# A nanobody against a bacterial 5-formyltetrahydrofolate cyclo-ligase

How does a binder grip a site where a strand lies beside a polar helix? The strand offers backbone groups for hydrogen bonding, along with a mix of greasy and charged side chains. The helix carries both positive and negative charges, and any charge that is covered needs a partner to replace the water it loses. That is the problem posed by this site on a bacterial 5-formyltetrahydrofolate cyclo-ligase.

The target sequence: MVKNKIRKSLLEQGRFLPKDFFDKYNQKIQETALNEIDLVSSKNNLLYFPYKREVKLNLLINEINSNSNNIYMPRIFSDMKMKFNLLSEDSVLKTNRYGIKEIDSPKYLEPSLFNTMFIPLVGVDKYGYRLGYGEGYFDRALEGIRLLKTKPLIVGMGFDYQVINEEFGMEHDMQYDIVITETRILSYL

The starting nanobody: EVQLQASGGGLVQAGGSLRLSCAASGRTGGLLTMAWFRQAPGKEREFVTAINLLSDRTSYTDSVKGRFTISRDNAKNTVYLEMNSLKPEDTAVYYCATTNEYPRDGSLFGNADYYWGQGTQVTVSS

Backbone model:
């Protein structure tokens, strides 16, 4: 209930921001990520295909490829599961039932084997809990991942208006380790 | 809750040097910035320098560039401020501060929500 109101408000705010805002800051946010995260040592990386006004990842893709490291993308299945498959030059893009791009690569990686995961957000709360579109795919896929002794660095890419200085997350919601915005990096570690 | 202990202040003649330290204890997880601020008598507290605890990237206010150096010891959760070529204008109470944010631009360091340490007095005589 509270999360639904916050989600609607944040999505509305995003709709009213001009395209120039997103164009200007997409590059700055990615540049901050390139400067602050060790992608050279990050062999297995989860990225995403941006949906609507989500932060673009083209600069990160270029950097990871130039290091000859791996990129995986989310893919959803009818059993409400999300898995992560390898992006290659031969990958065929398809669009899922939500309008989000996916690839058909047969090679999947378990969440615990990632070094870095870049995960989009609609919002993030005071304690780093992610607010998404409400389908829970990331929450289910990443359940318990922060409890692992060796775990991925979970990075949110977003804008300042999406950072909420209030608590709205629930126990089963995924948490970011850090979030990068156009003005700052926030740590929730 | 995080606690910060600043030390190393004192009286020094112009042109001299001092080294301040700031030790963090308690809940230090999630901290991303260690910073030094200062407050001269009758003036507002102002940003001096900061270090990004993830990348070791540093930022300095213009008046101290080339004279002050921030560094850290990760093993001890301690941050140092090496102050060289001190001027009477550097006289102030120096505060260390920490937060879970690191601003992209140096002009924004004053805007973050900090946990503050006790101050340590630095006095530079002519």
């Amino acid at each position: 209930m509270v999360k639904n109101k916050i989600r609607k408000s944040l999505l509305e705010q995003g709709r009213f921001l001009p395209k120039d805002f997103f164009d200007k800051y997409n590059q700055k946010i990615q540049e901050t990520a390139l400067n602050e995260i060790d992608l050279v040592s990050s062999k297995n990386n989860l990225l995403y295909f941006p949906y609507k006004r989500e932060v673009k990842l083209n600069l990160l893709i270029n950097e990871i490829n130039s290091n000859s490291n791996n990129i995986y993308m989310p893919r959803i299945f009818s059993d409400m599961k999300m898995k992560f498959n390898l992006l290659s030059e031969d990958s065929v893009l398809k669009t899922n039932r939500y309008g989000i791009k996916e690839i058909d690569s047969p090679k999947y990686l378990e969440p615990s084997l990632f070094n870095t995961m870049f995960i989009p957000l609609v919002g993030v709360d005071k304690y780093g809990y992610r607010l998404g579109y409400g389908e829970g795919y990331f929450d289910r896929a990443l359940e318990g991942i922060r409890l692992l002794k060796t775990k991925p660095l979970i990075v949110g890419m977003g804008f300042d208006y999406q950072v909420i200085n209030e608590e709205f997350g629930m126990e089963h919601d995924m948490q970011y380790d850090i979030v990068i915005t156009e003005t700052r990096i926030l740590s929730y570690l | 809750e995080v606690q910060l202990q600043a030390s190393g202040g004192g009286l020094v003649q112009a042109g001299g040097s001092l080294r301040l330290s700031c030790a963090a204890s308690g809940r230090t997880g999630g901290l991303l910035t260690m910073a030094w601020f200062r407050q001269a008598p009758g003036k507002e507290r102002e940003f001096v320098t900061a270090i990004n605890l993830l990348s070791d990237r540093t930022s300095y206010t213009d008046s101290v560039k080339g004279r002050f150096t921030i560094s850290r010891d990760n093993a001890k959760n301690t941050v140092y401020l090496e102050m060289n070529s001190l001027k009477p204008e550097d006289t102030a109470v120096y505060y260390c501060a920490t937060t879970n944010e690191y601003p992209r631009d140096g002009s924004l360091f004053g805007n973050a929500d900090y946990y503050w340490g006790q101050g340590t007095q630095v006095t530079v005589s002519s």

Nothing here has been measured: every structure and every effect on binding is a model's prediction. Residues are numbered sequentially along each chain, without an antibody numbering scheme. Each design is compared with the template, meaning the best design so far, and all mutations are in the binder.

At the start, the binder's CDR3 runs along target residues T183 to S187, CDR1 meets the far end of that strand, and CDR2 faces target E36 on the helix.

## The loops along the strand and helix

Does G30I/R57Y/P103N undermine what the template does well? In CDR1, the backbone of G30 bonds to target S187 and L189. In CDR2, R57 forms a salt bridge with target E36, while P103 in CDR3 only grazes target T183 and R184. Yes, predicted binding suffers. The model cannot place this variant reliably, so there are no contacts to read, and no single mutation can be blamed.

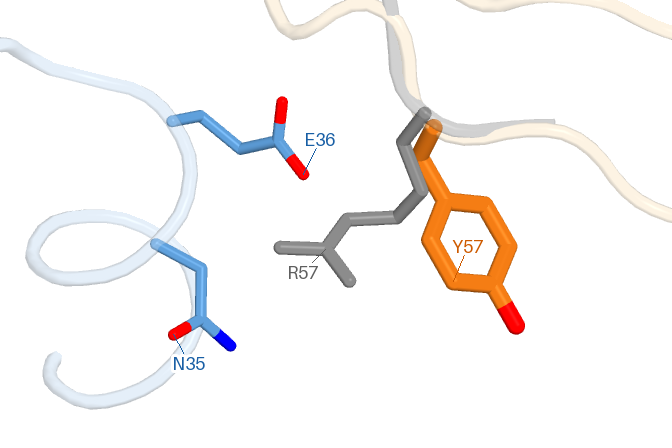
R57Y near target N35 and E36, with the variant laid onto the earlier pose, the old side chain gray, the new one orange and target residues blue. The close-ups each come from a single predicted structure, whose polar contacts are dashed; the text goes by what most predictions agree on, which may be fewer bonds.

What is the net effect of Y102M? This CDR3 tyrosine pairs its backbone with that of target I185. The prediction is a net loss in binding, again without a dependable pose. Methionine has the same backbone groups, which suggests that the aromatic ring helps seat the loop.

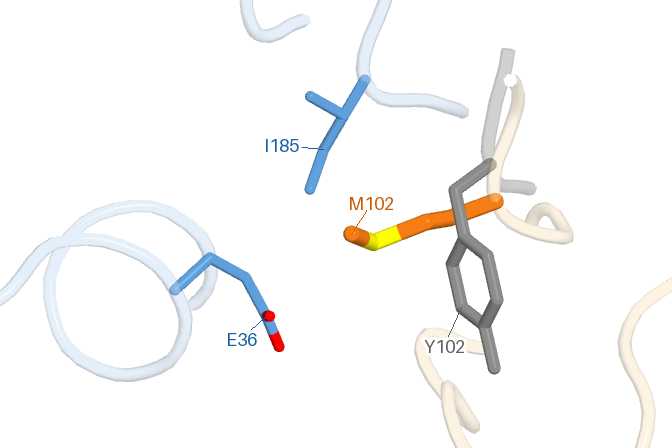
Y102M with target E36 and I185.

Is the N52S variant expected to hold on as well as before? N52, in CDR2, hydrogen-bonds to target E36. Yes, and it is predicted to hold far better. Serine keeps that bond, and its neighbors rearrange: binder L54 settles against target I185, and binder R57 trades its salt bridge for hydrogen bonds to target N35. Binder G30 loses its bond to target L189. The shorter side chain probably lets CDR2 fit more snugly. N52S joins the template.

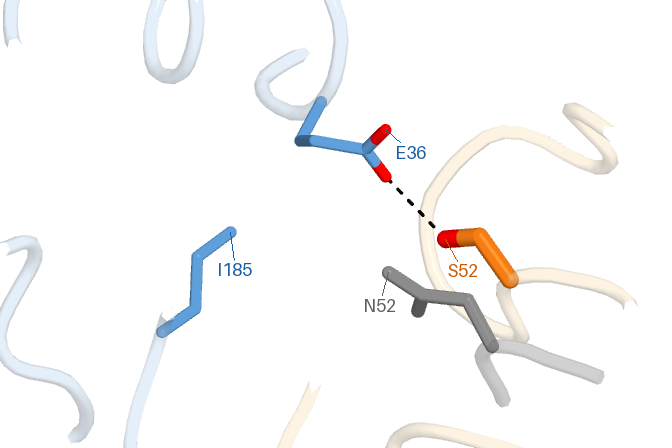
N52S with target E36 and I185.

## CDR3 and its CDR2 neighbors

Is R104P predicted to bind more weakly than the template, or more strongly? R104 lies against target K28 and T183, forms a salt bridge with target E31, and hydrogen-bonds to target T32 and the T183 backbone. More weakly, the model predicts. Proline touches target T32 and T183 but has no backbone NH to donate, and the arginine's polar bonds vanish. CDR2 also shifts: binder S52 releases target E36, although binder R57 and Y102 now bond to it. In this setting, the new contacts apparently do not repay the losses.

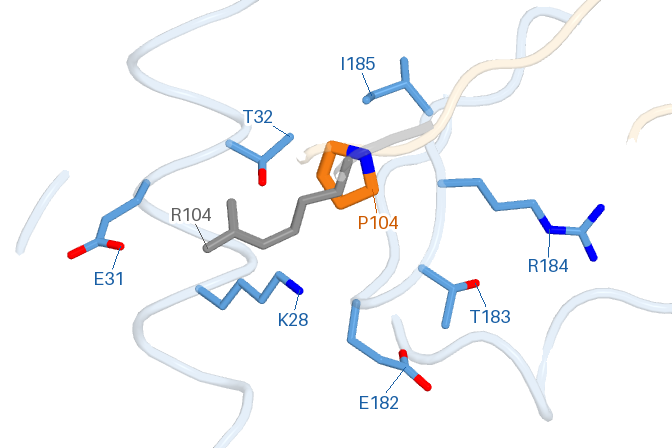
R104P among target K28, E31, T32 and E182 to I185.

Could S55T/N100L/R104L cost the binder some grip? S55 in CDR2 hydrogen-bonds to target E36, N100 in CDR3 bonds to the backbone of target S187, and R104 spans helix and strand. Yes, the predicted grip loosens greatly. Both leucines keep their backbone pairing and make nonpolar contacts, but T55 hardly reaches the helix, and binder S52 loses target E36 too. Losing these hydroxyl bonds may matter, even though binder R57 regains its salt bridge, but the three effects cannot be separated.

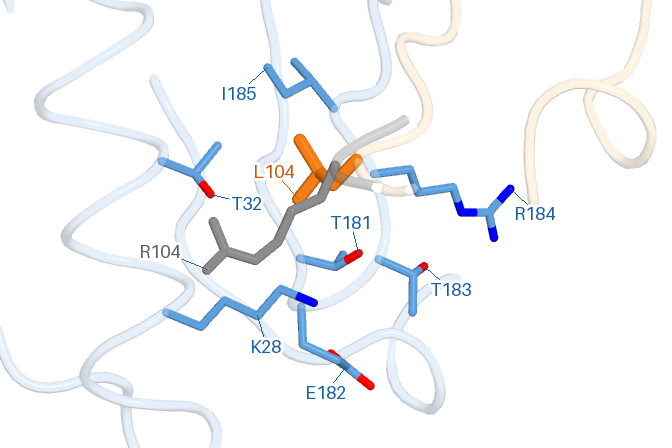
R104L among target K28, T32 and T181 to I185.

Should we expect E101A to keep, gain or lose binding? E101, in CDR3, forms a salt bridge with target R184 and rests against target L186. It is predicted to lose a great deal. Alanine only brushes the strand, and binder Y102 loses its side-chain contact with target I185. Glutamate seems to do double duty, meeting the arginine with its charge and the leucine with its carbon stem.

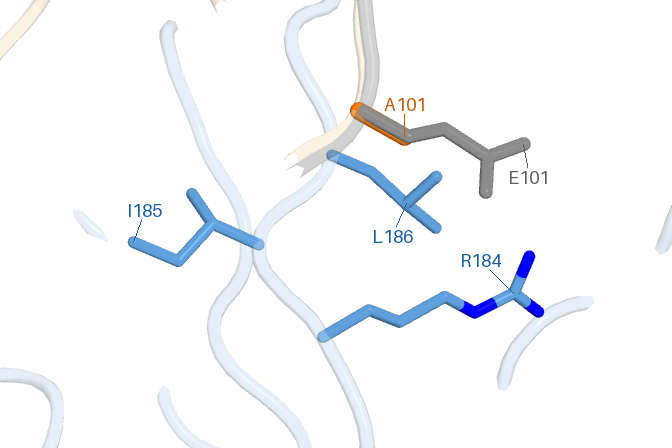
E101A with target R184, I185 and L186.

Does S55G undermine the template's hold? The serine sits against target E36 and hydrogen-bonds to it. Yes, severely, in the prediction, and no trustworthy pose emerges. Glycine removes a hydroxyl and adds flexibility, and the loop as it stands may have no way to compensate.

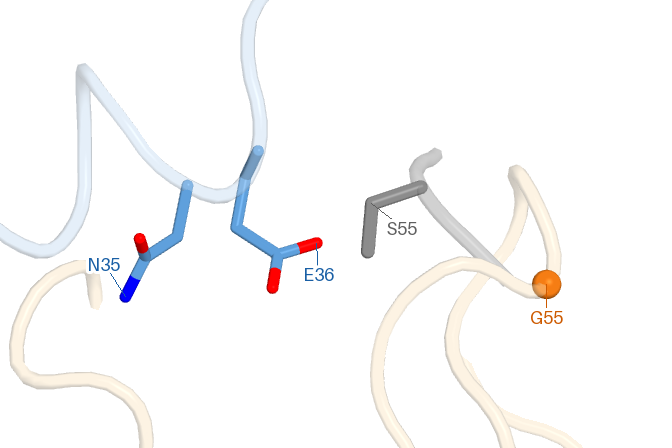
S55G near target N35 and E36, with the variant laid onto the earlier pose.

What does P103Y do to predicted binding overall? The proline makes only glancing contact with target T183 and R184. The computed result is a large net loss, with the binder's placement uncertain. Contacts do not explain this, though proline's rigidity may help shape this version of CDR3.

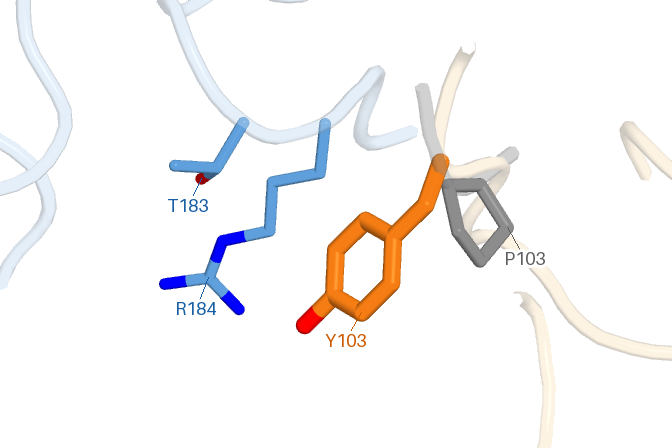
P103Y with target T183 and R184.

Does N100S still hold the target as well? N100 bonds to the backbone of target S187 through both its side chain and its own backbone. Yes, about as well, the model says. Serine keeps only the backbone pairing, which suggests that the side-chain bond adds little. The template retains N100.

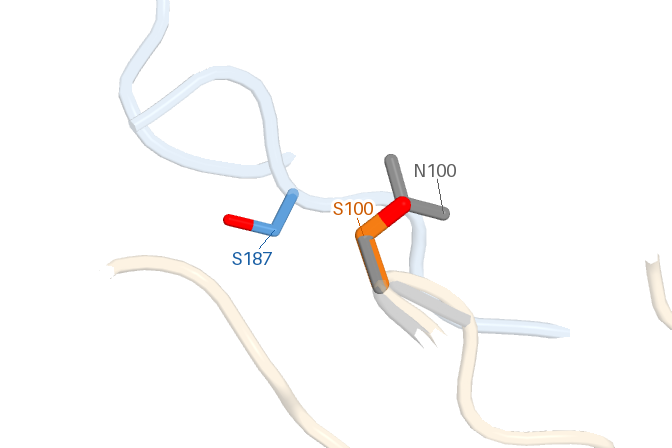
N100S with target S187.

## The helix face and the middle of the strand

Would R57L make the computed binding weaker or stronger? R57 now lies against target N35, hydrogen-bonding to its side chain and backbone. Binding is predicted to be far weaker. Leucine still touches that asparagine but cannot make those bonds, and binder Y102 slips from target I185. This polar patch probably prefers a hydrogen-bond donor.

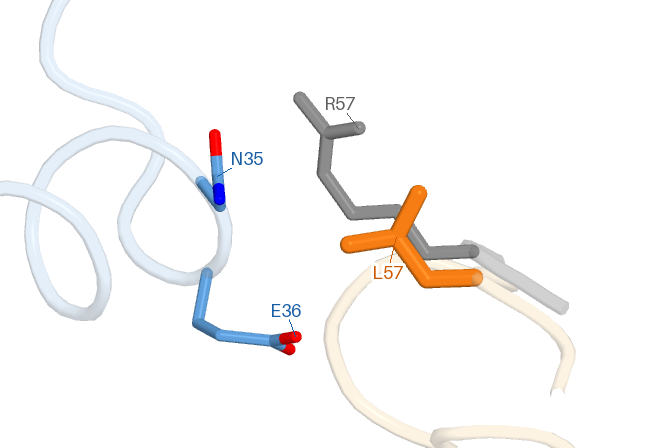
R57L with target N35 and E36.

Could R57S/Y102W/P103Y loosen the grip? R57 bonds to target N35, Y102 lies against target E36 and I185, and P103 skims the strand. No, the modelled grip tightens. S57 hydrogen-bonds to target E36. W102 keeps the tyrosine's contacts and adds a bond to the same glutamate, as its ring NH allows, while Y103 leans on target R184. P103Y fared badly alone, so its effect evidently depends on its company, and no one mutation earns the credit. All three enter the template.

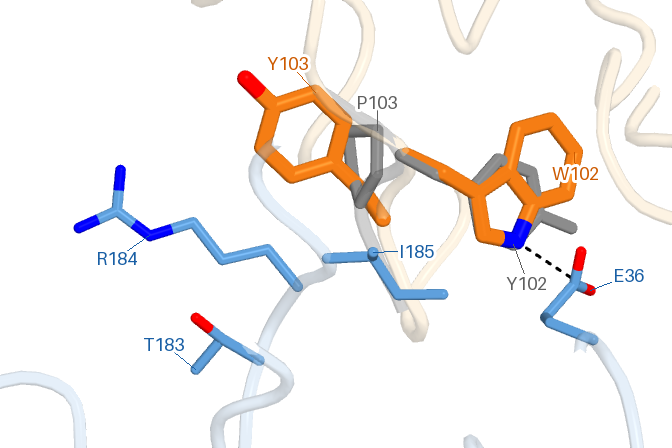
Y102W and P103Y with target E36, T183, R184 and I185.

Is S55G expected to keep, gain or lose binding on this new template? S55 still touches and hydrogen-bonds to target E36. It is expected to lose heavily, and once more the model finds no convincing pose. The added donors around the glutamate apparently cannot make up for this mutation on its own.

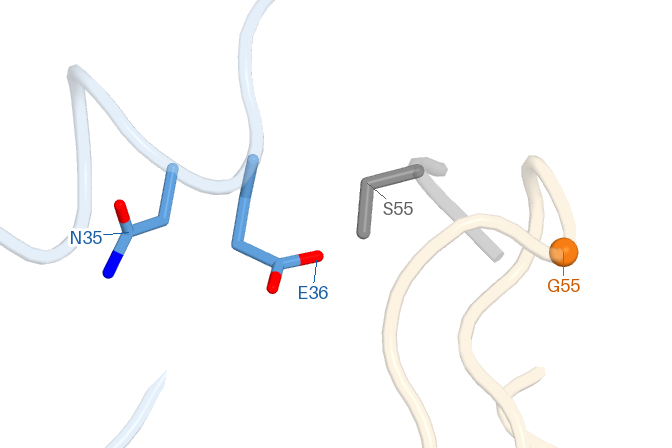
S55G beside target N35 and E36, with the variant superposed on the earlier pose.

Does R104N undercut what the template achieves? Here R104 lies along target K28 and bonds to its backbone, forms a salt bridge with target E31, and pairs with the backbone of target T183. No, it is predicted to build on it. Asparagine keeps the backbone pairing, nestles against target T183, and hydrogen-bonds to target T32 and the E182 backbone. A compact, neutral side chain may suit this gap better than a long cation beside a lysine. R104N is carried forward.

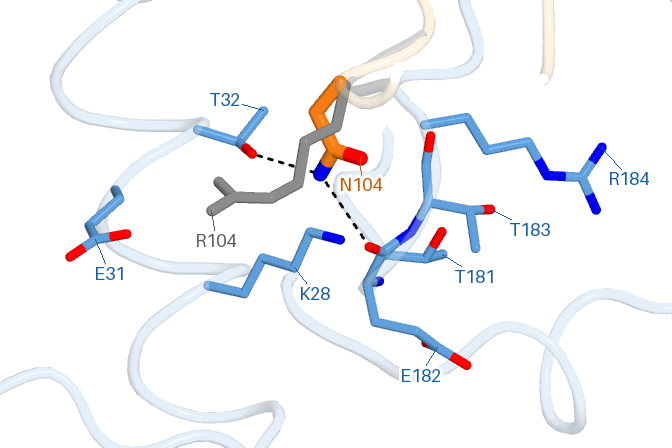
R104N among target K28, E31, T32 and T181 to R184.

What is the net effect of S55G/D56G/N104P? S55 bonds to target E36, its CDR2 neighbor D56 has no lasting target contact, and N104 bonds to target T32, E182 and T183. The model predicts a net gain. G55 now uses its backbone to bond with both the side chain and the backbone of target E36, which G56 just grazes. P104 gives up the polar bonds and rests on target T32, and binder L54 leaves target I185.

Glycine at 55 and proline at 104 each hurt as single mutations in earlier templates. Perhaps adjacent glycines let CDR2 turn in a new way, or removing the aspartate eases repulsion from target E36. No design isolates either explanation. All three mutations join the template.

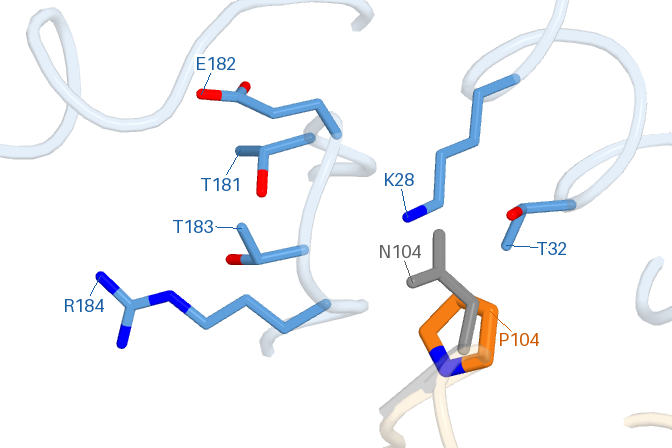
N104P among target K28, T32 and T181 to R184.

## The rim of CDR2 and CDR1

Is L54N expected to hold on as well as the template? L54, in CDR2, now lies against target E36. No, it is predicted to hold far less well. Asparagine finds no stable contact, and binder S52, S57 and G55 all lose bonds to the glutamate's side chain. A new contact between binder N100 and target S187 does not compensate. The leucine probably braces the loop and shelters its hydrogen bonds from water.

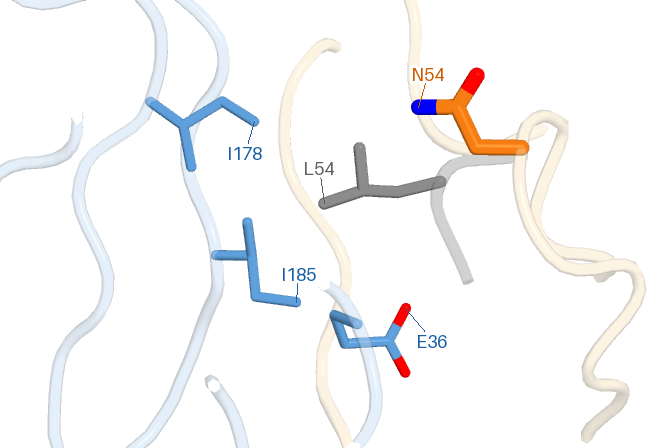
L54N with target E36, I178 and I185.

Would G30S be predicted to bind more weakly or more strongly? G30, in CDR1, bonds through its backbone to target S187. Probably neither, as predicted binding is roughly equal. Serine keeps the bond and adds a contact with target L189, to no evident benefit. The template keeps G30.

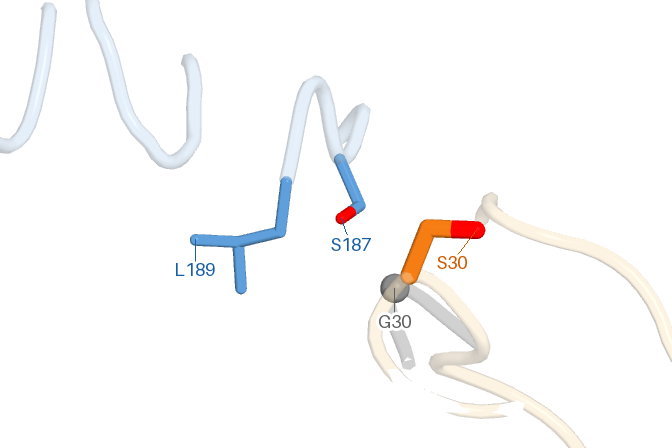
G30S with target S187 and L189.

## What this target wants

The best design carries N52S/S55G/D56G/R57S/Y102W/P103Y/R104P. It is predicted to bind far better than the start, and its interface is modelled with confidence.

Its sequence: EVQLQASGGGLVQAGGSLRLSCAASGRTGGLLTMAWFRQAPGKEREFVTAISLLGGSTSYTDSVKGRFTISRDNAKNTVYLEMNSLKPEDTAVYYCATTNEWYPDGSLFGNADYYWGQGTQVTVSS

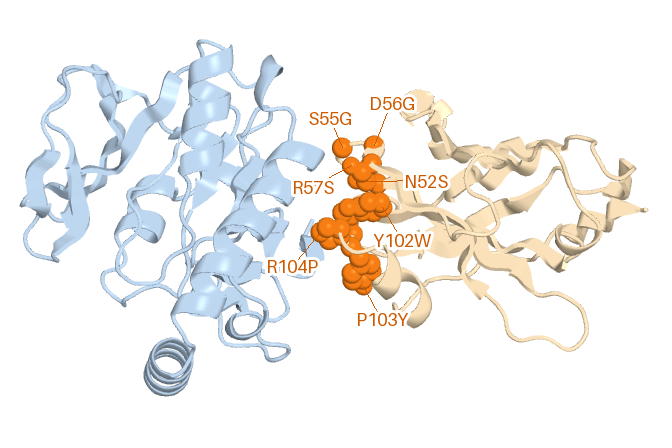
The whole final complex, with the target pale blue, the binder pale orange and side chains that differ from the start as orange spheres.

Along the strand, the predictions favor backbone pairing from binder positions 100 and 102 to target S187 and I185. They favor glutamate at binder 101 facing target R184, and an aromatic ring at binder 102. Binder L32 covers target I185 to S187 but was never varied, while binder 30 and 100 both tolerate serine.

On the helix, they favor surrounding target E36 with neutral donors: serines at binder 52 and 57, the backbone of G55 and the ring of W102, with L54 as a nonpolar support. At binder 104, near target T32, a compact side chain can serve better than arginine.

The predictions disfavor alanine at binder 101, methionine at 102, asparagine at 54 and leucine at 57. Binder G55, Y103 and P104 are favored only within the combinations that brought them in, so avoid transplanting them singly.